# Side-chain swaps in a minibinder against a GIY-YIG protein

The target was a GIY-YIG domain-containing protein from Bacteroidota.

Target sequence: MRKTQELLAELEKYENKGRFQFRINDVLSLVCNIPIRKDYSGLYAFYSENKELVYVGISGREGSEGNIIHRKDGLRGRFLTGKQFGQRRSISLPIQMKLDGISTLEIHWFVTCGDNAKDIPRPIEKAIIEMFKLENNGKRPKWNKRD

Starting binder: NDEEDEEKFEKLDVLIRVMISFIMEFLESNGVELNPELFRALLDILKSHKKMKKLKEEIKSNEKNLTEEELEKIVKEVMDEKEEEFLKKIKKQ

Structure prediction before any mutation:
Amino acid sequence: MRKTQELLAELEKYENKGRFQFRINDVLSLVCNIPIRKDYSGLYAFYSENKELVYVGISGREGSEGNIIHRKDGLRGRFLTGKQFGQRRSISLPIQMKLDGISTLEIHWFVTCGDNAKDIPRPIEKAIIEMFKLENNGKRPKWNKRD
Amino acid sequence: NDEEDEEKFEKLDVLIRVMISFIMEFLESNGVELNPELFRALLDILKSHKKMKKLKEEIKSNEKNLTEEELEKIVKEVMDEKEEEFLKKIKKQ
């Protein structure tokens, strides 16, 4: 098993987690099963139908005291209203899926900070992206932009 | 309230999906390759139309319980009214 896959498998330790599929003709907010909780922060990972990791993103940031600062509308709100490829995901994901020949995304989400979980998501996201780069000749996941 | 706000968001999201579906169908039926800049330009033409602005306000005000079928009808009407403008945009590609 690749070490990126090991890092992704470790996310299954979180009690509040889920997955859903998004097809080009789906309404994103209707298929999204991320709970409506402003006090949830965490991570979402997108997979193509070939089980390839194409994107990792987060909601929530670390405050100056090491505390979590949740986005206004939590993990769900950041996922649904966040921009990717310069536009709101409900617009940009179907377009990019069509461009890349992806008919279905499988989206996994994990509440890393909320209820009993207390992990800041940014270090987790960075670890996954850096391991992916090590295993893929320095390339980020297909939809993660270069800094 | 949160439930009312979620319903408005979901209905607006349905409208977005309907617009995307019609634009993709338009491009496909005209043999045009998907181009993000072109797609954004076509979407902007739809969004700027007075019928679309009115529809958006009706959804936000929660004054009507519009079905997906009713949304599709309105979007198709706007697509038909703007067909020549759409054709001009795809010729620039």
């Amino acid at each position: 098993m690749r070490k990126t896959q090991e890092l992704l498998a470790e996310l299954e330790k979180y009690e509040n987690k889920g997955r859903f599929q998004f097809r080009i003709n789906d309404v994103l907010s209707l298929v999204c099963n991320i709970p409506i909780r402003k006090d949830y922060s965490g991570l979402y990972a997108f997979y193509s139908e070939n089980k390839e990791l194409v994107y990792v993103g987060i909601s929530g940031r670390e405050g100056s005291e090491g505390n979590i600062i949740h986005r206004k509308d939590g993990l769900r709100g950041r996922f649904l209203t966040g921009k990717q490829f310069g536009q709101r995901r409900s617009i940009s994901l179907p377009i990019q899926m069509k461009l890349d020949g992806i008919s279905t995304l499988e989206i996994h989400w994990f509440v890393t900070c909320g209820d009993n979980a207390k992990d800041i998501p940014r270090p987790i996201e960075k670890a996954i992206i850096e391991m992916f780069k090590l295993e893929n000749n320095g390339k980020r996941p297909k939809w993660n932009k270069r800094d | 309230n949160d439930e009312e706000d979620e319903e408005k968001f979901e209905k607006l999201d349905v409208l977005i999906r309907v617009m995307i579906s019609f634009i993709m169908e338009f491009l496909e039926s005209n043999g045009v390759e998907l181009n993000p800049e072109l797609f954004r330009a076509l979407l902007d033409i739809l969004k700027s139309h007075k019928k679309m602005k009115k529809l958006k306000e009706e959804i936000k005000s929660n004054e009507k319980n519009l079905t997906e079928e009713e949304l599709e009808k309105i979007v198709k009407e706007v697509m038909d009214e703007k067909e020549e403008e759409f054709l001009k945009k795809i010729k620039k590609q």

All structures and outcomes here were computed, so every statement about binding is a prediction rather than a measurement.

## Trial 1

Binder helix 1 changed Ser21 to Gln and Met24 to Phe, and helix 3 changed Lys50 to Pro. Ser21 had grazed the target's Asn25, Met24 had lain against its Ile24, Pro94, Ile95 and Lys98, and Lys50 had made no lasting contact.

The variant came out ahead in the prediction and became the baseline. Only Phe24 kept steady contact, with the target's Pro94, Ile95 and Lys98. A rigid ring may suit this largely nonpolar patch, though no swap was tested alone.

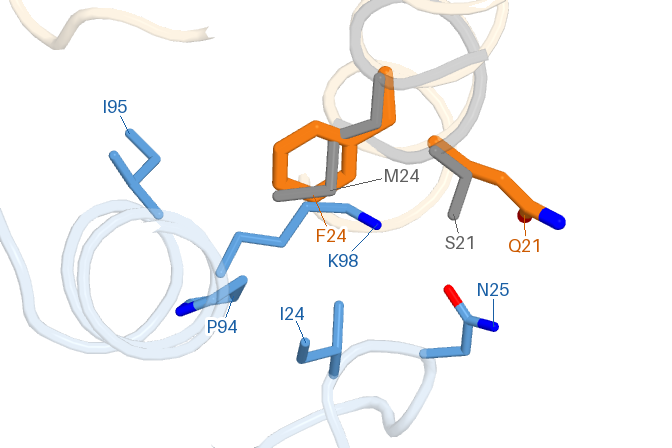
Met24 to Phe and Ser21 to Gln near the target's Ile24, Asn25, Pro94, Ile95 and Lys98, with old side chains gray, new ones orange and target residues blue. Only one of the repeated predictions is pictured each time, with dashes for its possible hydrogen bonds; the description keeps to bonds found in a majority of the models.

## Trial 2

Helix 1 took Glu10 to Ile, Ile16 to Phe and Arg17 to Tyr. The old residues had touched the target's Leu30, Ser90 and Val27, respectively, and Arg17 had hydrogen-bonded to its Asn25 backbone.

This combination underperformed in silico and was dropped. Tyr17 lacked that bond, Phe16 moved onto the target's Arg88 and Ile91, and binder Phe9 lost some packing. Two new rings may have disturbed the helix's seating.

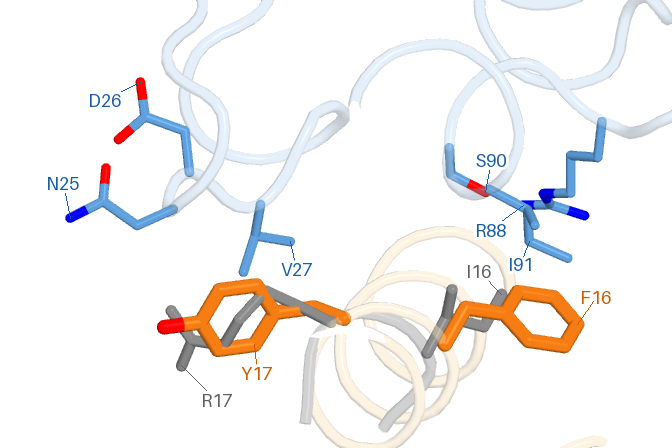
Arg17 to Tyr and Ile16 to Phe, with the target's Asn25, Val27, Arg88 and Ile91.

## Trial 3

The swaps were Asp13 to Asn, Leu34 to Trp and Leu43 to Ile. In helix 1, Asp13 had hydrogen-bonded to the target's Ser29 and Ser90. Loop residue Leu34 had touched the target's Lys98 and Leu99, and Leu43, in helix 2, its Ile91.

The design fell far behind in the prediction, with no reliable binding geometry. Asparagine lacks the charge that strengthens aspartate's hydrogen bonds, a plausible cause alongside tryptophan's bulk.

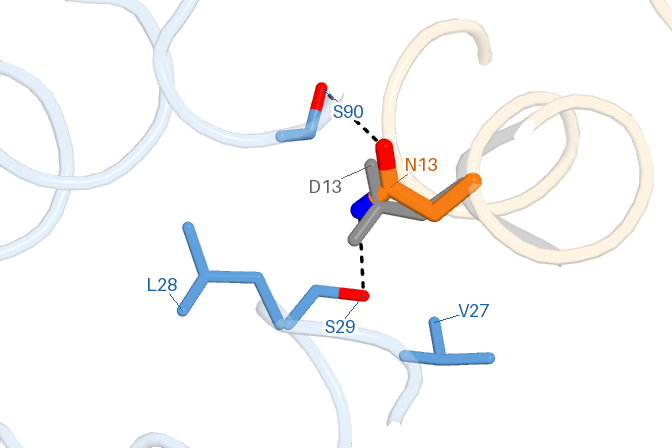
Asp13 to Asn, with the target's Val27, Leu28, Ser29 and Ser90.

## Trial 4

Glu10 to Ile returned with Val20 replacing Ile20. Glu10 had rested on the target's Leu30, and Ile20 on its Ile91 and Pro94.

The pair was computed to be favorable and entered the baseline. Ile10 kept its partner, Val20 made only glancing contact, and binder Leu34 reached the target's Ile95. A hydrocarbon probably suits leucine better than an acid does, although the smaller valine may also have helped.

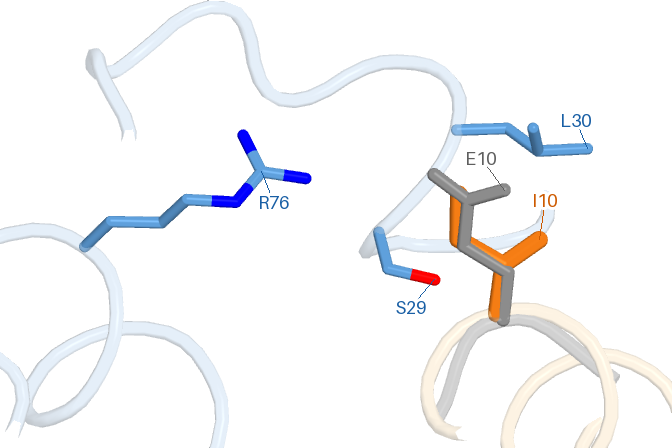
Glu10 to Ile, with the target's Ser29, Leu30 and Arg76.

## Trial 5

The swaps were Phe9 to Trp, Phe24 to Trp and Phe39 to Trp. Phe9 had touched the target's Ser29, Leu80 and Thr81, Phe24 its Pro94, Ile95 and Lys98, and helix 2's Phe39 its Ile95.

The baseline far outperformed this variant in silico. Trp9 spread onto the target's Asp73 and Gly77, Trp24 left its Ile95, and binder Asp13 lost a bond to its Leu28 backbone. The larger rings may have crowded the interface.

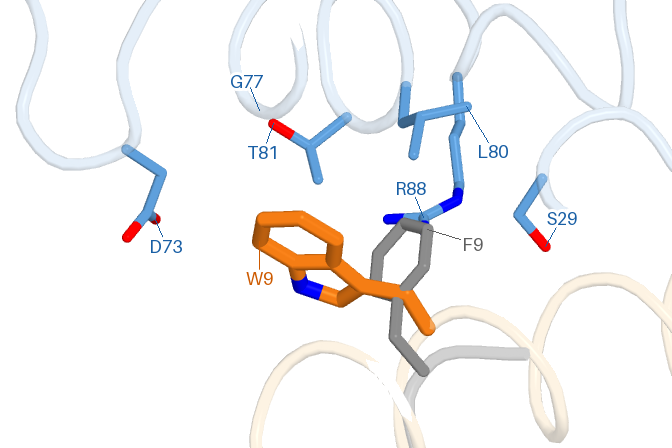
Phe9 to Trp, with the target's Asp73, Gly77, Leu80 and Thr81.

## Trial 6

Helix 2 received Phe39 to Tyr and Arg40 to Lys. Phe39 had leaned on the target's Ile95, while Arg40 had touched its Gln87 and hydrogen-bonded to its Gly86 backbone.

The pair was computed to be strongly unfavorable. The binder shifted, Tyr39 landed on the target's Val27, and Lys40 found no stable partner. Either a hydroxyl at a nonpolar contact or the lost backbone bond could have contributed.

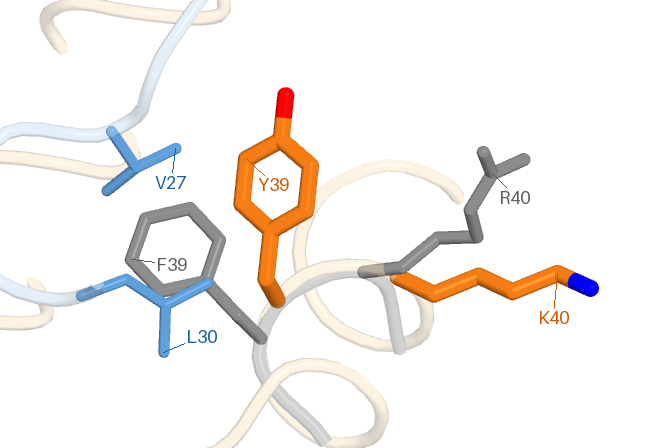
Phe39 to Tyr and Arg40 to Lys near the target's Val27 and Leu30, with the old binder superimposed on the new pose.

## Trial 7

This trial combined Ile10 to Leu, Asp13 to Tyr and Arg40 to Trp. The old residues had engaged the target's Leu30, its Ser29 and Ser90, and its Gly86 and Gln87, respectively.

The variant underperformed badly in silico and could not be placed with confidence. A bulky ring probably cannot reproduce aspartate's compact bonding, though the other swaps remained suspects.

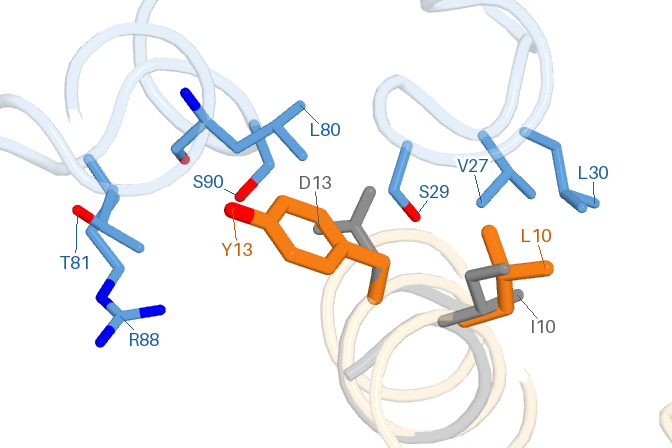
Asp13 to Tyr and Ile10 to Leu near the target's Ser29, Leu30 and Ser90, with the variant superimposed on the earlier pose.

## Trial 8

Phe24 to Tyr accompanied Arg40 to Gln. Phe24 had covered the target's Pro94, Ile95 and Lys98, and Arg40 had bonded to its Gly86 backbone.

The design came out far behind in the prediction. Tyr24 hydrogen-bonded to the target's Pro94 and Ile95 backbone, and Gln40 to its Gln87. These bonds may not have repaid the cost of stripping water from polar groups and losing the old contacts.

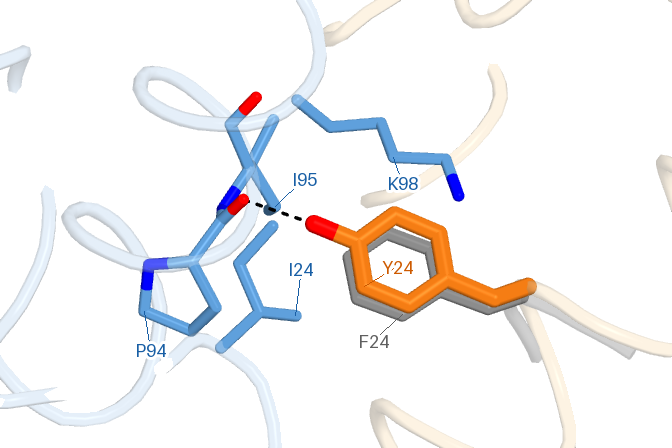
Phe24 to Tyr, with the target's Ile24, Pro94, Ile95 and Lys98.

## Trial 9

Next came Leu34 to Ile and Leu43 to Gln. Leu34 had touched the target's Ile95, Lys98 and Leu99, and Leu43 its Ile91.

The prediction stayed about level, so the baseline stood. Ile34 lost the target's Ile95, while Gln43 kept its packing and bonded to the target's Gln87. Small gains and losses may have cancelled.

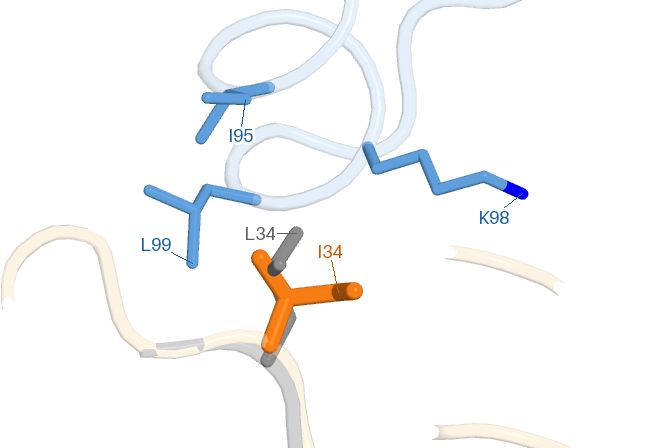
Leu34 to Ile, with the target's Ile95, Lys98 and Leu99.

## Trial 10

Phe24 to Asn and Leu34 to Met altered residues that had both rested on the target's Ile95 and Lys98.

The pair was computed to be unfavorable. Met34 preserved leucine's contacts, but Asn24 had no persistent ones, probably being too short and polar to cover the patch.

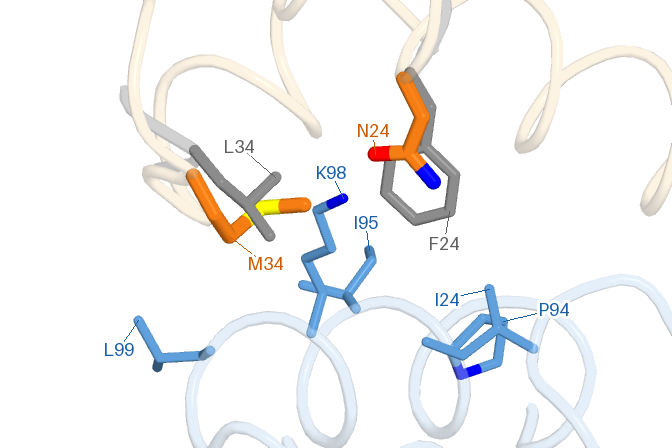
Leu34 to Met and Phe24 to Asn, with the target's Pro94, Ile95, Lys98 and Leu99.

## Trial 11

The swaps were Phe9 to Ile and, in helix 2, Pro36 to Arg. Phe9 had met the target's Ser29, Leu80 and Thr81, and Pro36 its Ile95 and Leu99.

This variant outperformed the baseline in silico and replaced it. Ile9 retained the target's Leu80 and Thr81. Arg36 lay along its Phe85, Ser92 and Ile95 and hydrogen-bonded to Gln87, Gln96 and the Ser92 backbone. Arginine's long stem and polar tip plausibly suited this mixed surface, but Ile9 may share the credit.

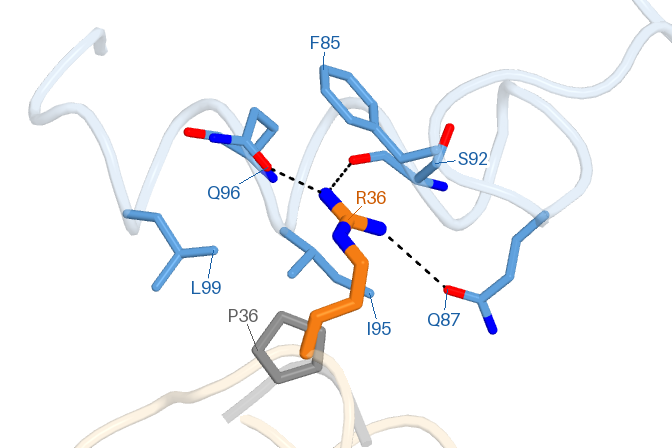
Pro36 to Arg, with the target's Phe85, Gln87, Ser92, Ile95 and Gln96.

## Trial 12

Arg17 to Ala and Arg40 to Tyr replaced residues that had bonded to the target's backbone at Asn25 and Gly86, respectively.

The computed result was roughly neutral, and neither swap was kept. Ala17 only brushed the target. Tyr40 bonded to the target's Phe85 backbone and touched its Gln87 and Ile95, perhaps substituting for arginine's hold on that loop.

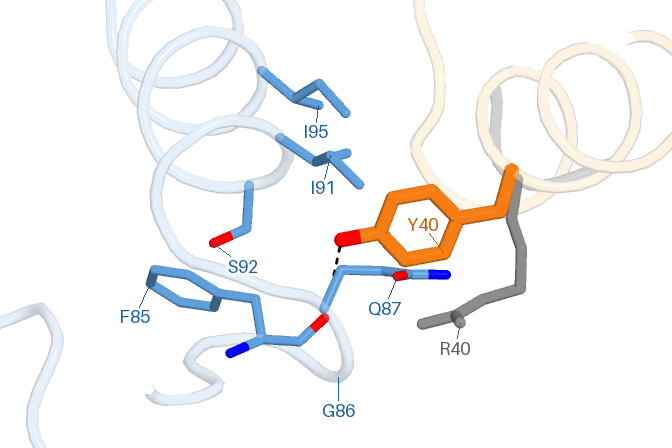
Arg40 to Tyr, with the target's Phe85, Gly86, Gln87 and Ile95.

## Trial 13

Ile16 to Phe was paired with Arg40 to Tyr. Ile16 had sat on the target's Ser90 and Ile91, and Arg40 on its Gly86 and Gln87.

The variant drew about even in silico and was set aside. Phe16 touched the target's Arg88 and Ile91, and Tyr40 again bonded to its Phe85 backbone. Binder Lys47 took over bonding to the target's Gln87 from Arg36, suggesting an even exchange.

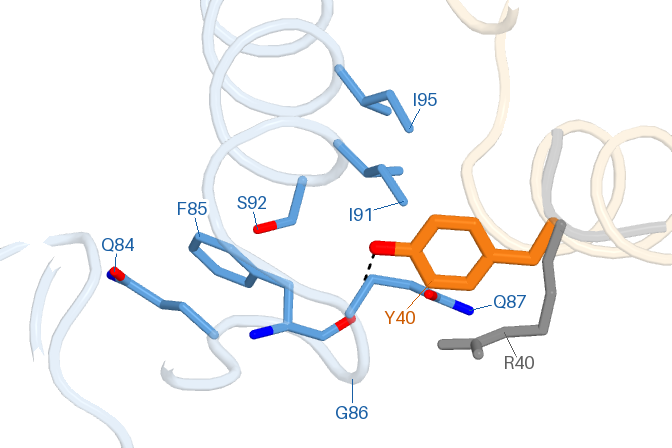
Arg40 to Tyr, with the target's Gln84, Phe85, Gln87 and Ile95.

## Trial 14

This trial joined Asp13 to Leu with Arg36 to Tyr. Asp13 had bonded to the target's Ser29 and Ser90 and formed a salt bridge with its Arg88. Arg36 had bonded to its Gln87, Ser92 and Gln96.

The prediction put the variant far behind, with no dependable pose. Leucine's side chain cannot hydrogen-bond and tyrosine offers only a hydroxyl, so both polar networks were probably compromised.

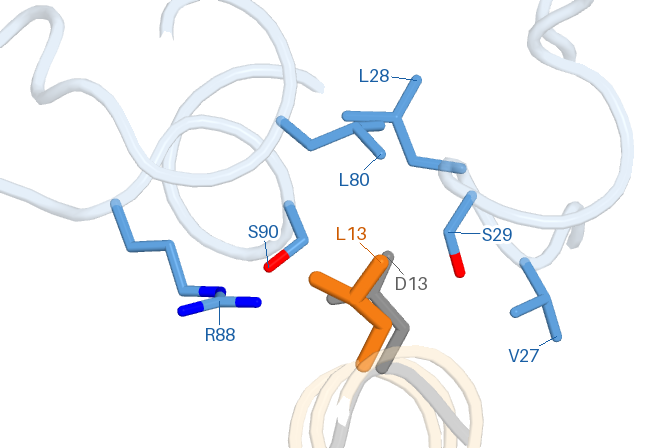
Asp13 to Leu near the target's Ser29, Arg88 and Ser90, with the variant superimposed on the earlier pose.

## Trial 15

Asp13 to Ser came with Phe24 to Tyr. Asp13 had engaged the target's Ser29, Arg88 and Ser90, and Phe24 its Ile24, Pro94, Ile95 and Lys98.

The combination was computed to be highly unfavorable. Ser13 held only the target's Ser29, and Tyr24 only its Lys98. Lost charge pairing and lost nonpolar packing probably both mattered.

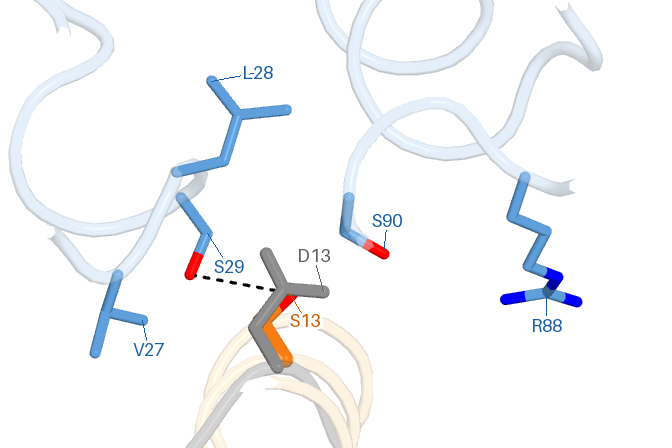
Asp13 to Ser, with the target's Ser29, Arg88 and Ser90.

## Trial 16

Val14 to Ile, in helix 1, accompanied Arg40 to Tyr. Val14 had touched the target's Val27, and Arg40 its Gly86 and Gln87.

The prediction hardly moved, and the baseline remained. Ile14 kept the same partner. Tyr40 reached the target's Phe85 backbone and Ile95 while binder Arg36 lost contacts, suggesting that the two compete for that surface.

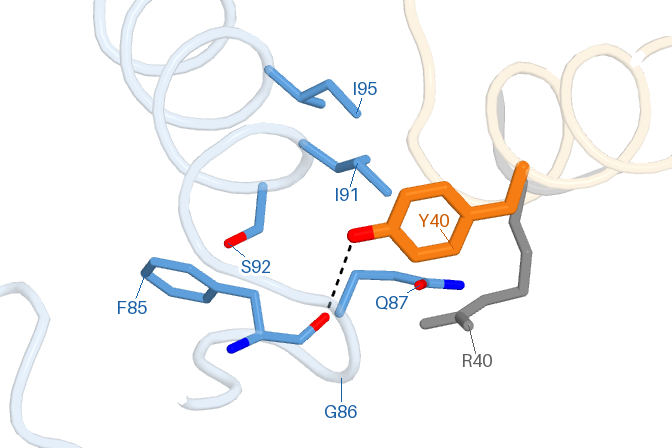
Arg40 to Tyr, with the target's Phe85, Gln87, Ser92 and Ile95.

## Trial 17

The swaps were Leu12 to Lys in helix 1 and Glu33 to Lys in the loop. Leu12 had touched the target's Arg88, while Glu33 had no regular partner.

The variant roughly matched the baseline in silico and was not adopted. Lys33 stayed unengaged, and Lys12 still lay against the target's Arg88. The contacts do not explain why these like charges carried no evident cost.

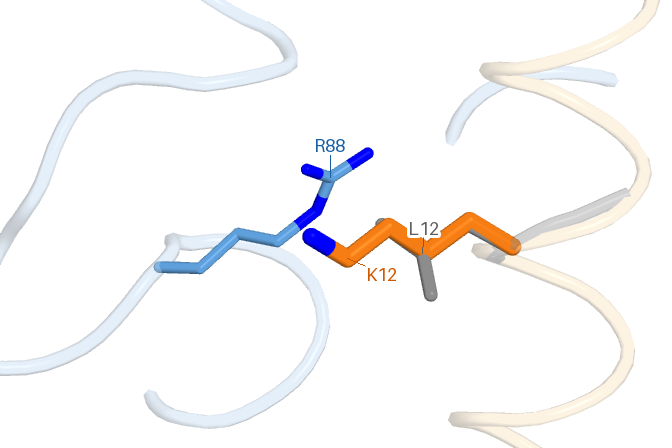
Leu12 to Lys, with the target's Arg88.

## The resulting design

The best design, from trial 11, came out far ahead of the start in the prediction, with a confidently modelled interface. It carried Phe9 to Ile, Glu10 to Ile, Ile20 to Val, Ser21 to Gln, Met24 to Phe, Pro36 to Arg and Lys50 to Pro.

Final binder: NDEEDEEKIIKLDVLIRVMVQFIFEFLESNGVELNRELFRALLDILKSHPKMKKLKEEIKSNEKNLTEEELEKIVKEVMDEKEEEFLKKIKKQ

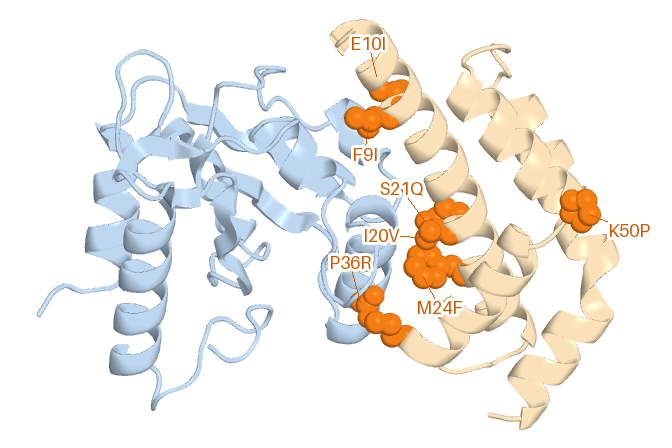
The final complex, with the target pale blue, the binder pale orange and side chains that differ from the start as orange spheres.

## What the target wants

Because swaps came in groups, these preferences are inferences. The predictions favor a compact acid at binder position 13, facing the target's Ser29, Arg88 and Ser90, since every variant replacing it fell far behind. They favor arginine at 36, reaching the target's Gln87, Ser92 and Gln96. At 40, arginine or tyrosine can bond to the neighboring target backbone.

Nonpolar side chains are favored elsewhere: isoleucine at 9 and 10 against the target's Leu80 and Leu30, and phenylalanine at 24 and 39 around its Ile95. Binder positions 12, 14, 16, 17, 34 and 43 appear more tolerant.

The predictions argue against enlarging several aromatic residues to tryptophan together, adding polar groups at 24 or 39, and using lysine or glutamine at 40.